The target is a DUF4325 domain-containing protein from Weissella, possibly just one domain of it.

Target sequence: METQKINISKKIDGKIAVTSDDAQIIFNIISKNIQKSIISELDFSDIETLTTSFLNEAIGNLYKVADGKTISELVKVDTQKINIPQYKTILKVIENARDKNGEY

Starting minibinder: QDEKIPLKDVNFSKLFEEDDAALPLFVELYIKKSAKIKGKEEYTIKELKRLYKKAKKLYKVFLEDEDFDEETLNKEIEKN

Every structure here was predicted, and every verdict on binding was computed from those structures rather than measured.

## Candidate 1: Glu70Gln and Glu78Lys

We began in the binder's fourth helix, with Glu70Gln and Glu78Lys. Glu70 rested against the target's Ile84, while Glu78 made no lasting contact.

This candidate scored level with the starting design, which remained our template, the best design so far. Gln70 still met Ile84, and Lys78 stayed clear of the target. Leaning on a hydrocarbon side chain presumably needed no charge.

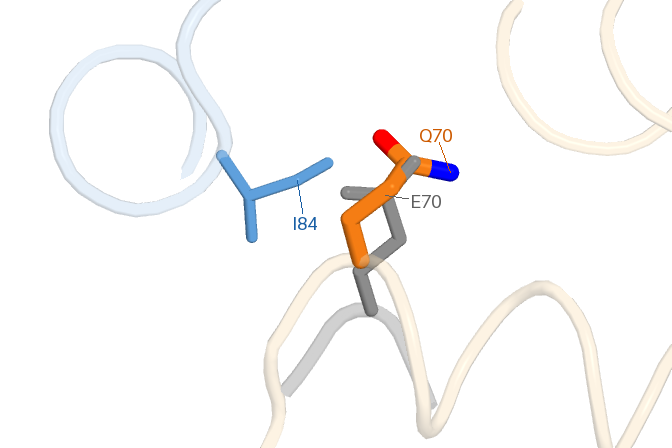
Glu70Gln beside the target's Ile84, with the old side chain in gray, the new one in orange and target residues in blue. Only one of the repeated predictions is pictured each time, with dashes for its possible hydrogen bonds; a bond that most other predictions lack is treated as absent in the text.

## Candidate 2: Leu23Ala and Tyr59Arg

Next came Leu23Ala in the second helix and Tyr59Arg in the third. Leu23 had no stable target partner, whereas Tyr59 lay against the target's Glu95 and hydrogen-bonded to it.

The pair came out far behind in the prediction and was dropped. The model could not place this binder reliably, leaving no contacts to read. Arginine may have been a poor substitute for the ring, or shrinking Leu23 may have loosened the binder's own core.

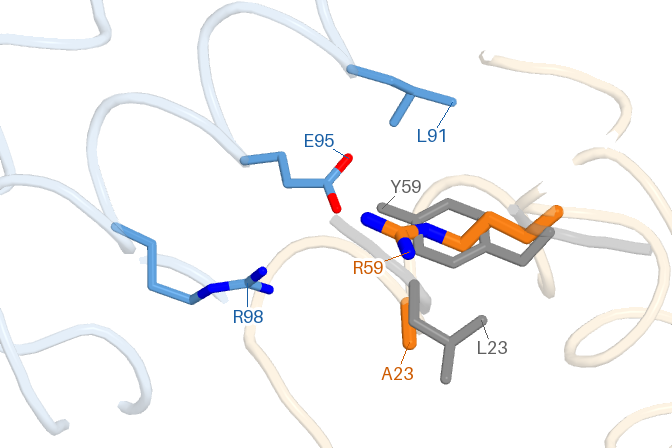
Tyr59Arg and Leu23Ala, with the target's Leu91, Glu95 and Arg98.

## Candidate 3: Ala22Val and Phe62Tyr

Ala22Val enlarged a second-helix residue nestled against the target's Leu91 and Ile94. Phe62Tyr added a hydroxyl to a third-helix ring that touched the target's Ile84 and Lys88, while its backbone hydrogen-bonded to Lys88.

By the model, this candidate was much less likely to bind, so the template stood. Tyr62 kept the old contacts and Val22 also reached Glu95, but the binder's Tyr59 no longer lay against that glutamate. Crowding at position 22, or a hydroxyl in greasy surroundings, could have been responsible.

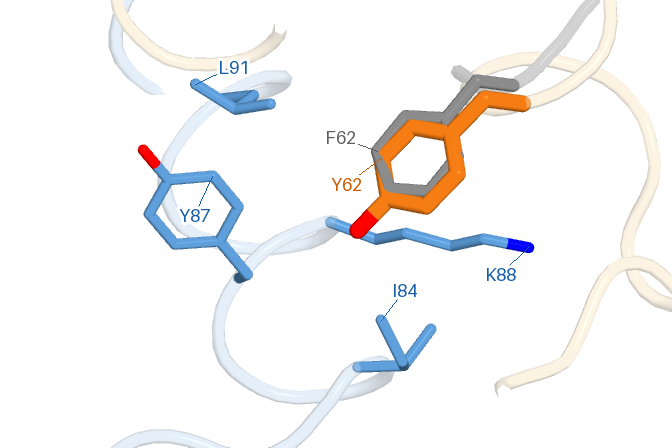
Phe62Tyr among the target's Ile84, Tyr87, Lys88 and Leu91.

## Candidate 4: Lys14His and Asp20Ser

Lys14His changed a first-helix residue that only grazed the target's Met1. Asp20Ser changed a loop residue that lay along the target's Arg98 and formed a salt bridge with it.

The prediction hardly moved, and we kept the template. His14 hydrogen-bonded to the target's Glu73, and Ser20 bonded to Glu95 and, through its backbone, to Arg98. These gains perhaps offset the loss of the salt bridge, of Ser13's bond to the target's Ser72 and of Tyr59's packing against Glu95.

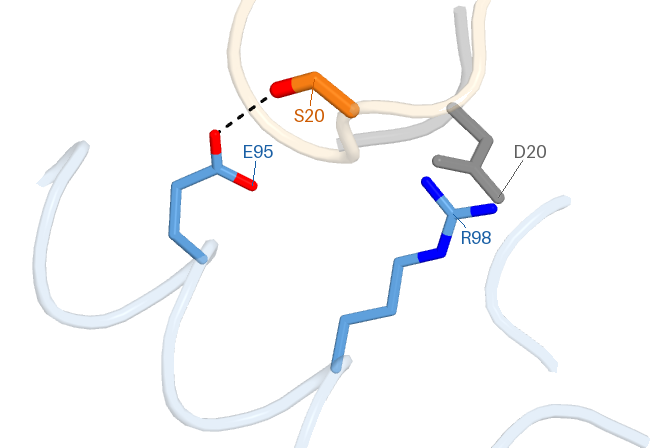
Asp20Ser near the target's Glu95 and Arg98, with the old binder overlaid on the new pose.

## Candidate 5: Asn11Ser and Lys14Ser

Here the binder received two serines, Asn11Ser in a loop and Lys14Ser in the first helix. The old residues merely brushed the target's Lys76 and Met1, respectively.

It scored on a par with the template and did not replace it. Neither serine found a lasting partner, suggesting that the original side chains had contributed little.

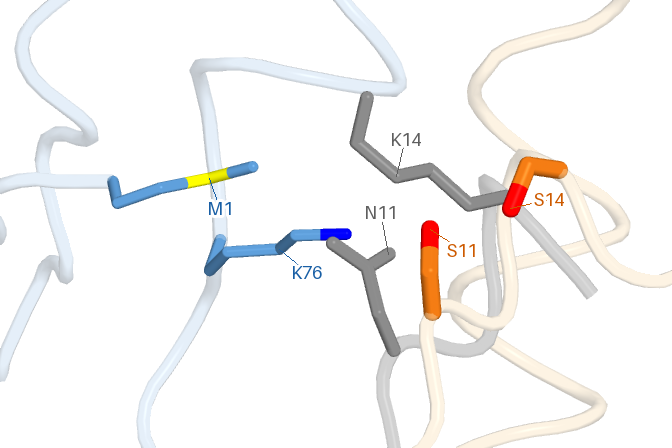
Lys14Ser and Asn11Ser, with the target's Met1 and Lys76.

## Candidate 6: Ala21Gly and Ala22Gln

Ala21Gly and Ala22Gln altered neighbors in the binder's second helix. Ala21 skimmed the target's Tyr63, Ser72 and Ile94, and Ala22 sat against Leu91 and Ile94.

This one scored below the template and was set aside. Gly21 made only faint contact. Gln22 traded the hydrophobic pair for the target's Glu95 and a hydrogen bond to Arg98. Although the binder's Glu28 gained the target's Thr79, Tyr59 lost its hold on Glu95. The glutamine may have displaced it, though glycine could also have weakened the helix.

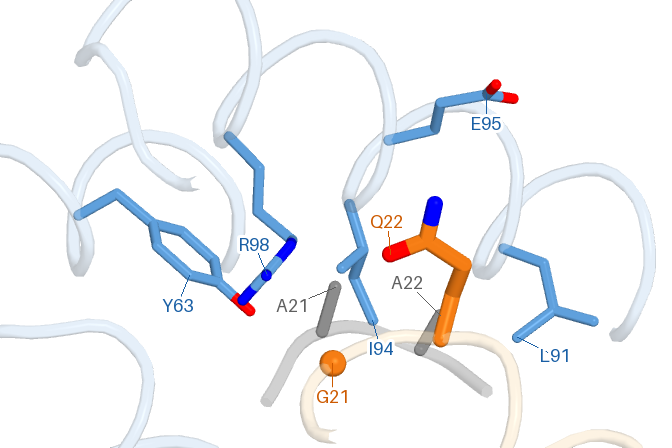
Ala22Gln and Ala21Gly, with the target's Tyr63, Leu91, Ile94, Glu95 and Arg98.

## Candidate 7: Ser13Gln and Ala21His

Ser13Gln lengthened a first-helix residue that touched the target's Ser72 and hydrogen-bonded to its backbone. Ala21His placed a ring where alanine had skimmed the target's Tyr63, Ser72 and Ile94.

Binding was about as likely as before, by the model, and the template stayed. Gln13 still touched Ser72 but lost the bond. His21 hydrogen-bonded to Tyr63 and settled against Ile71, Ser72 and Ile94. There was apparently room for a ring here, though gain and loss may have cancelled.

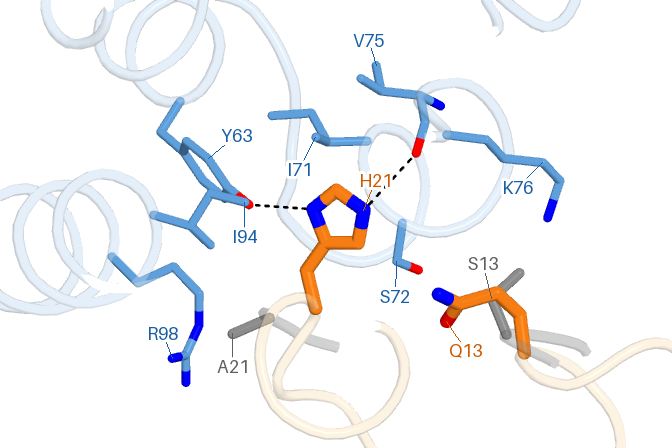
Ala21His and Ser13Gln, with target residues including Tyr63, Ile71, Ser72 and Ile94.

## Candidate 8: Leu29Ile and Leu73Phe

Leu29Ile reshaped a second-helix residue leaning on the target's Tyr87. In the binder's fourth helix, Leu73Phe enlarged one that just reached the target's Ile84.

The candidate scored far below the template and was discarded. Ile29 kept Tyr87, Phe73 pressed against Ile84, and the binder's Phe26 gained the target's Leu91, while Leu63 lost its backbone bond to the target's Lys92. These contacts hardly explained so large a drop. Either new shape might have disturbed the binder's own helix packing.

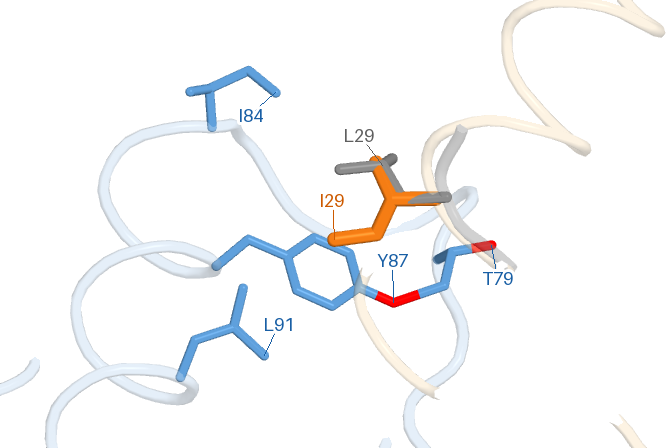
Leu29Ile, with the target's Thr79, Ile84, Tyr87 and Leu91.

## Candidate 9: Phe26Tyr and Leu29Val

Phe26Tyr and Leu29Val both fell in the binder's second helix. Phe26 lightly touched the target's Tyr87 and Leu91, and Leu29 leaned on Tyr87.

In the prediction, they came out a long way behind, and neither was kept. Yet Tyr26 made a backbone hydrogen bond to Tyr87, and Val29 touched both Tyr87 and the target's Thr79, so the contacts gave no explanation. Valine, like isoleucine, branches close to the backbone and suits helices less well than leucine. That might link the two losses, although each involved another mutation.

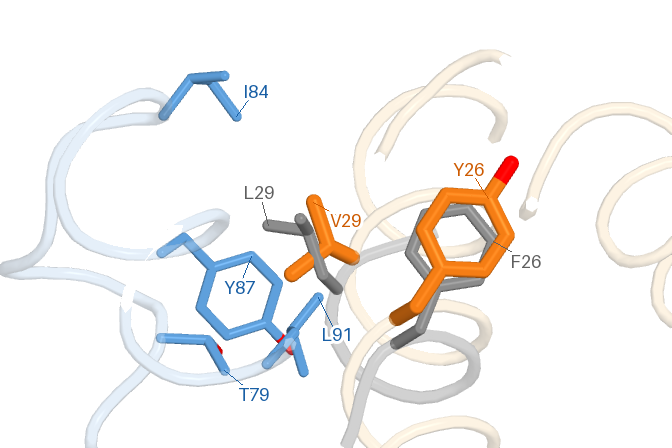
Leu29Val and Phe26Tyr, with the target's Thr79, Ile84, Tyr87 and Leu91.

## Candidate 10: Leu63Phe and Glu66Leu

Leu63Phe changed a third-helix residue that touched the target's Leu91 and bonded through its backbone to Lys92. In the following loop, Glu66Leu replaced a residue grazing the target's Lys88.

The model made this binder far less likely to bind, and the template held. Phe63 spread across Lys88, Leu91 and Lys92 but lost the backbone bond, and Leu66 remained marginal. The binder's Phe68 lost its bond to Lys88, and Glu70 left the target's Ile84. Possibly the ring pushed this segment away, or removing an acid near the lysines hurt.

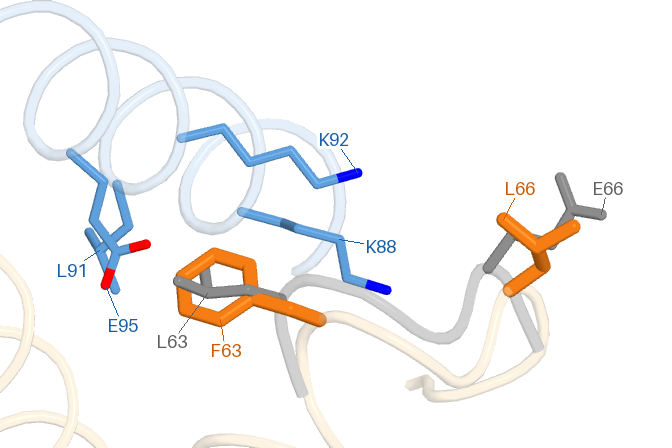
Leu63Phe and Glu66Leu, with the target's Lys88, Leu91, Lys92 and Glu95.

## Candidate 11: Asp20His and Ala22Gly

Asp20His replaced the binder's salt-bridge partner for the target's Arg98. Ala22Gly removed the methyl group that met the target's Leu91 and Ile94.

This candidate came out ahead in the prediction and became the template, carrying both mutations forward. His20 only brushed Arg98, and Ser13 lost its bond to the target's Ser72. However, the backbone of Gly22 hydrogen-bonded to the target's Glu95, and the binder's Phe62 gained Leu91. Glycine may have let the helices sit closer, but its effect was not isolated.

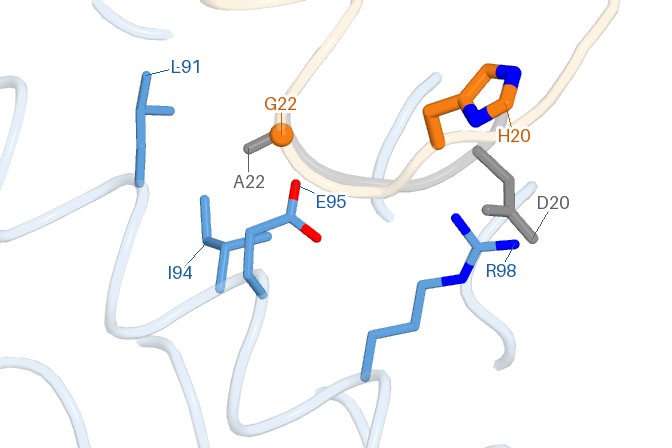
Asp20His and Ala22Gly near the target's Leu91, Ile94, Glu95 and Arg98, with the old binder overlaid on the new pose.

## Candidate 12: Glu28His and Phe68Ile

Glu28His changed a second-helix residue that, in this template, touched the target's Thr79. Phe68Ile changed a loop residue whose backbone bonded to the target's Lys88.

The result scored well below the template, a large loss, and was not kept. His28 only skimmed the target's Val77 and Thr79, while Ile68 preserved the backbone bond. The binder's Leu25 lost its packing against the target's Tyr87, although Ser13 regained its bond to Ser72. Perhaps the acid mattered near the target's Lys76, or Phe68 had supported the binder's fold.

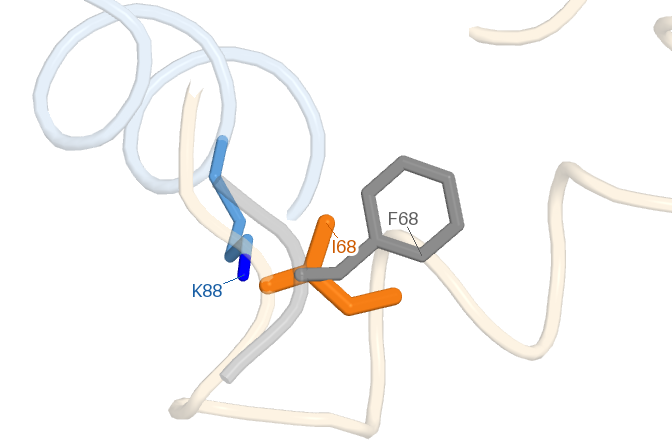
Phe68Ile beside the target's Lys88.

## Candidate 13: Ser13Asp and Glu70Gly

Ser13Asp put a charge where the binder's serine now touched the target's Ser72 and Glu73 and hydrogen-bonded to Lys76. Glu70Gly removed the side chain resting on the target's Ile84.

By the model, binding became less likely, so we stayed with the template. Asp13 formed a salt bridge with Lys76 but sat close to the like-charged Glu73, and Gly70 scarcely reached Ile84. The binder's Ala21 and Leu29 gained contacts, while Gly22 lost its bond to the target's Glu95. Repulsion or a more flexible fourth helix could account for the decline.

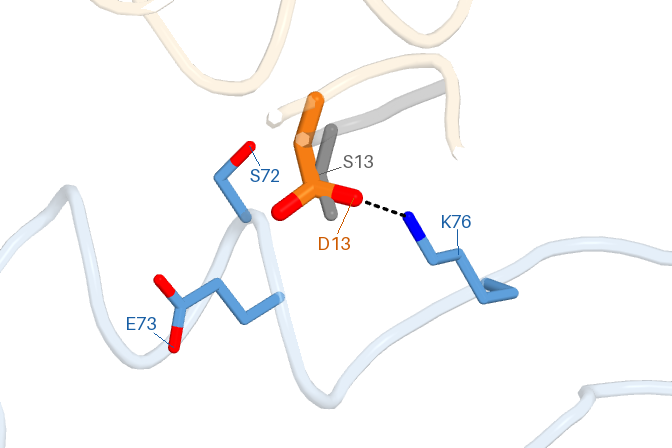
Ser13Asp among the target's Ser72, Glu73 and Lys76.

## Candidate 14: His20Asp and Pro24Met

His20Asp restored the original loop residue where histidine only brushed the target's Arg98. Pro24Met replaced a second-helix proline that grazed the target's Ser72.

Together they scored above the template, and this candidate took its place. Asp20 recovered the Arg98 salt bridge, despite lying near the target's negative Glu95. Met24 touched Ser72 and Lys76 only lightly, but the binder's Ser13 and Glu18 gained bonds to Ser72, and Asp19 met the target's Lys69. Gly22's bond to Glu95 and Phe62's contact with Leu91 disappeared. The salt bridge may have helped, as may freeing the helix of proline and letting the preceding loop resettle.

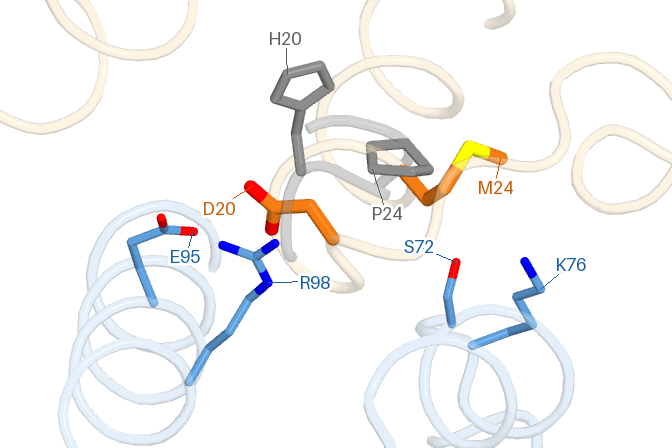
His20Asp and Pro24Met, with the target's Ser72, Lys76, Glu95 and Arg98.

## Candidate 15: Gly22Ala and Glu70Gln

Gly22Ala returned a methyl group to the binder where glycine now lay only loosely by the target's Leu91 and Ile94. Glu70Gln again neutralized the residue touching the target's Ile84.

The prediction was essentially a tie, leaving the template in place. Ala22 met Leu91, Ile94 and Glu95, and Gln70 kept Ile84. The binder's Ser13 and Lys14 gained contacts, while Leu25 and Phe26 lost some. In this background, either small residue seemed acceptable at position 22.

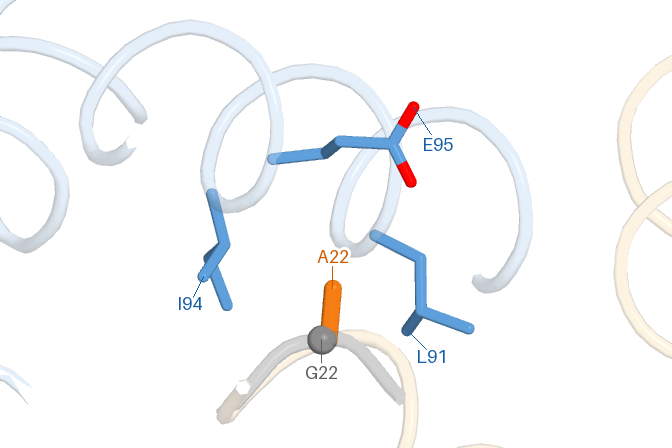
Gly22Ala beside the target's Leu91, Ile94 and Glu95.

## Candidate 16: Ser13Glu and Tyr59Lys

Ser13Glu replaced a serine that touched the target's Glu73 and hydrogen-bonded to Lys76 and the Ser72 backbone. Tyr59Lys replaced the ring that lay against, and bonded to, the target's Glu95.

This pair fell behind in the prediction and was dropped. Glu13 formed a salt bridge with Lys76 but gave up the Ser72 bond. Lys59 hardly reached Glu95, and the binder's Leu63 shifted from the target's Lys92 and Glu95 toward Lys88, while Leu29 left Ile84. Opposite charge apparently could not replace a well-placed tyrosine, though either mutation might have been at fault.

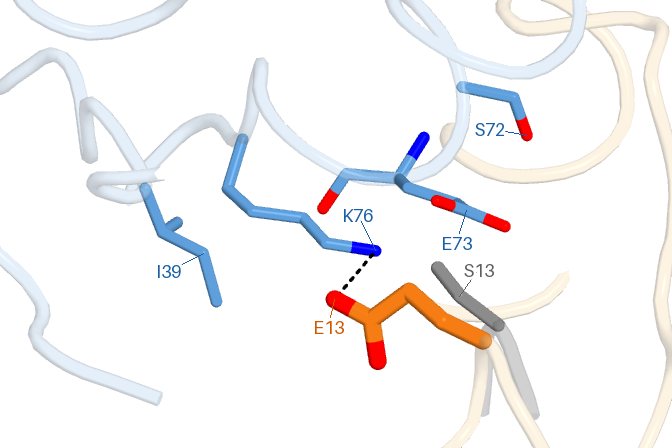
Ser13Glu, with the target's Ile39, Ser72, Glu73 and Lys76.

## Candidate 17: Leu25Tyr and Leu63Trp

Leu25Tyr enlarged a second-helix residue tucked among the target's Lys76, Val77, Tyr87 and Leu91, with a backbone bond to Tyr87. Leu63Trp enlarged one lying against the target's Leu91, Lys92 and Glu95, with a backbone bond to Lys92.

The candidate was much less likely to bind, by the model, and the template survived. No dependable arrangement of the complex emerged. Most likely, one or both rings were too large for spaces that leucine already filled.

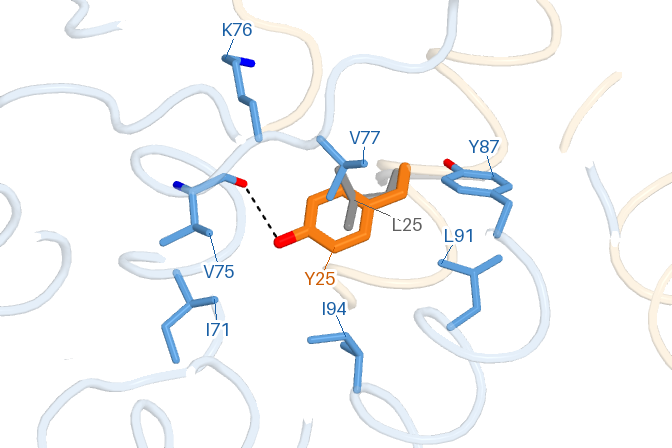
Leu25Tyr, with target residues including Lys76, Val77, Tyr87 and Leu91.

## What the predictions favor

The best design was candidate 14, which scored far above the start and had a confidently predicted interface. Its only net mutations were Ala22Gly and Pro24Met.

Final sequence: QDEKIPLKDVNFSKLFEEDDAGLMLFVELYIKKSAKIKGKEEYTIKELKRLYKKAKKLYKVFLEDEDFDEETLNKEIEKN

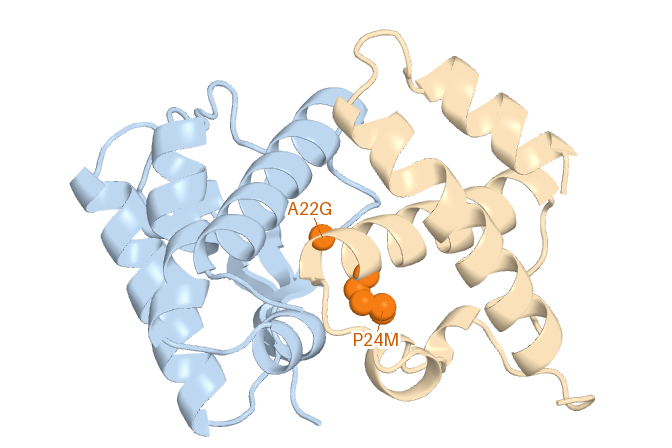
The final complex, with the target in pale blue, the binder in pale orange and side chains that differ from the start as orange spheres.

Because mutations came in pairs, these preferences are inferences. The predictions favor covering the target's Ile84, Tyr87 and Leu91 with closely fitting hydrophobic side chains: leucine at binder positions 25, 29 and 63, and phenylalanine at 26 and 62. They favor Tyr59 against the target's Glu95, and a binder backbone placed to bond with the target's Lys88 from positions 62, 65 and 68, and with Lys92 from 63.

Around that center, the best model used Ser13 for the target's Ser72 and Lys76, and binder acids for salt bridges: Asp19 and Asp20 with Arg98, Glu28 with Lys76, and Glu66 with Lys92. Position 20 nevertheless tolerated neutral residues. Glycine or alanine suited position 22, methionine appeared acceptable or helpful at 24, and glutamate or glutamine served at 70.

The predictions argue against larger rings at binder positions 25 and 63, added hydroxyls at 26 and 62, isoleucine or valine at 29, bulk at 22, acids at 13 and positive charges at 59. Above all, they favor keeping the hydrophobic center snug and seeking gains at its edge.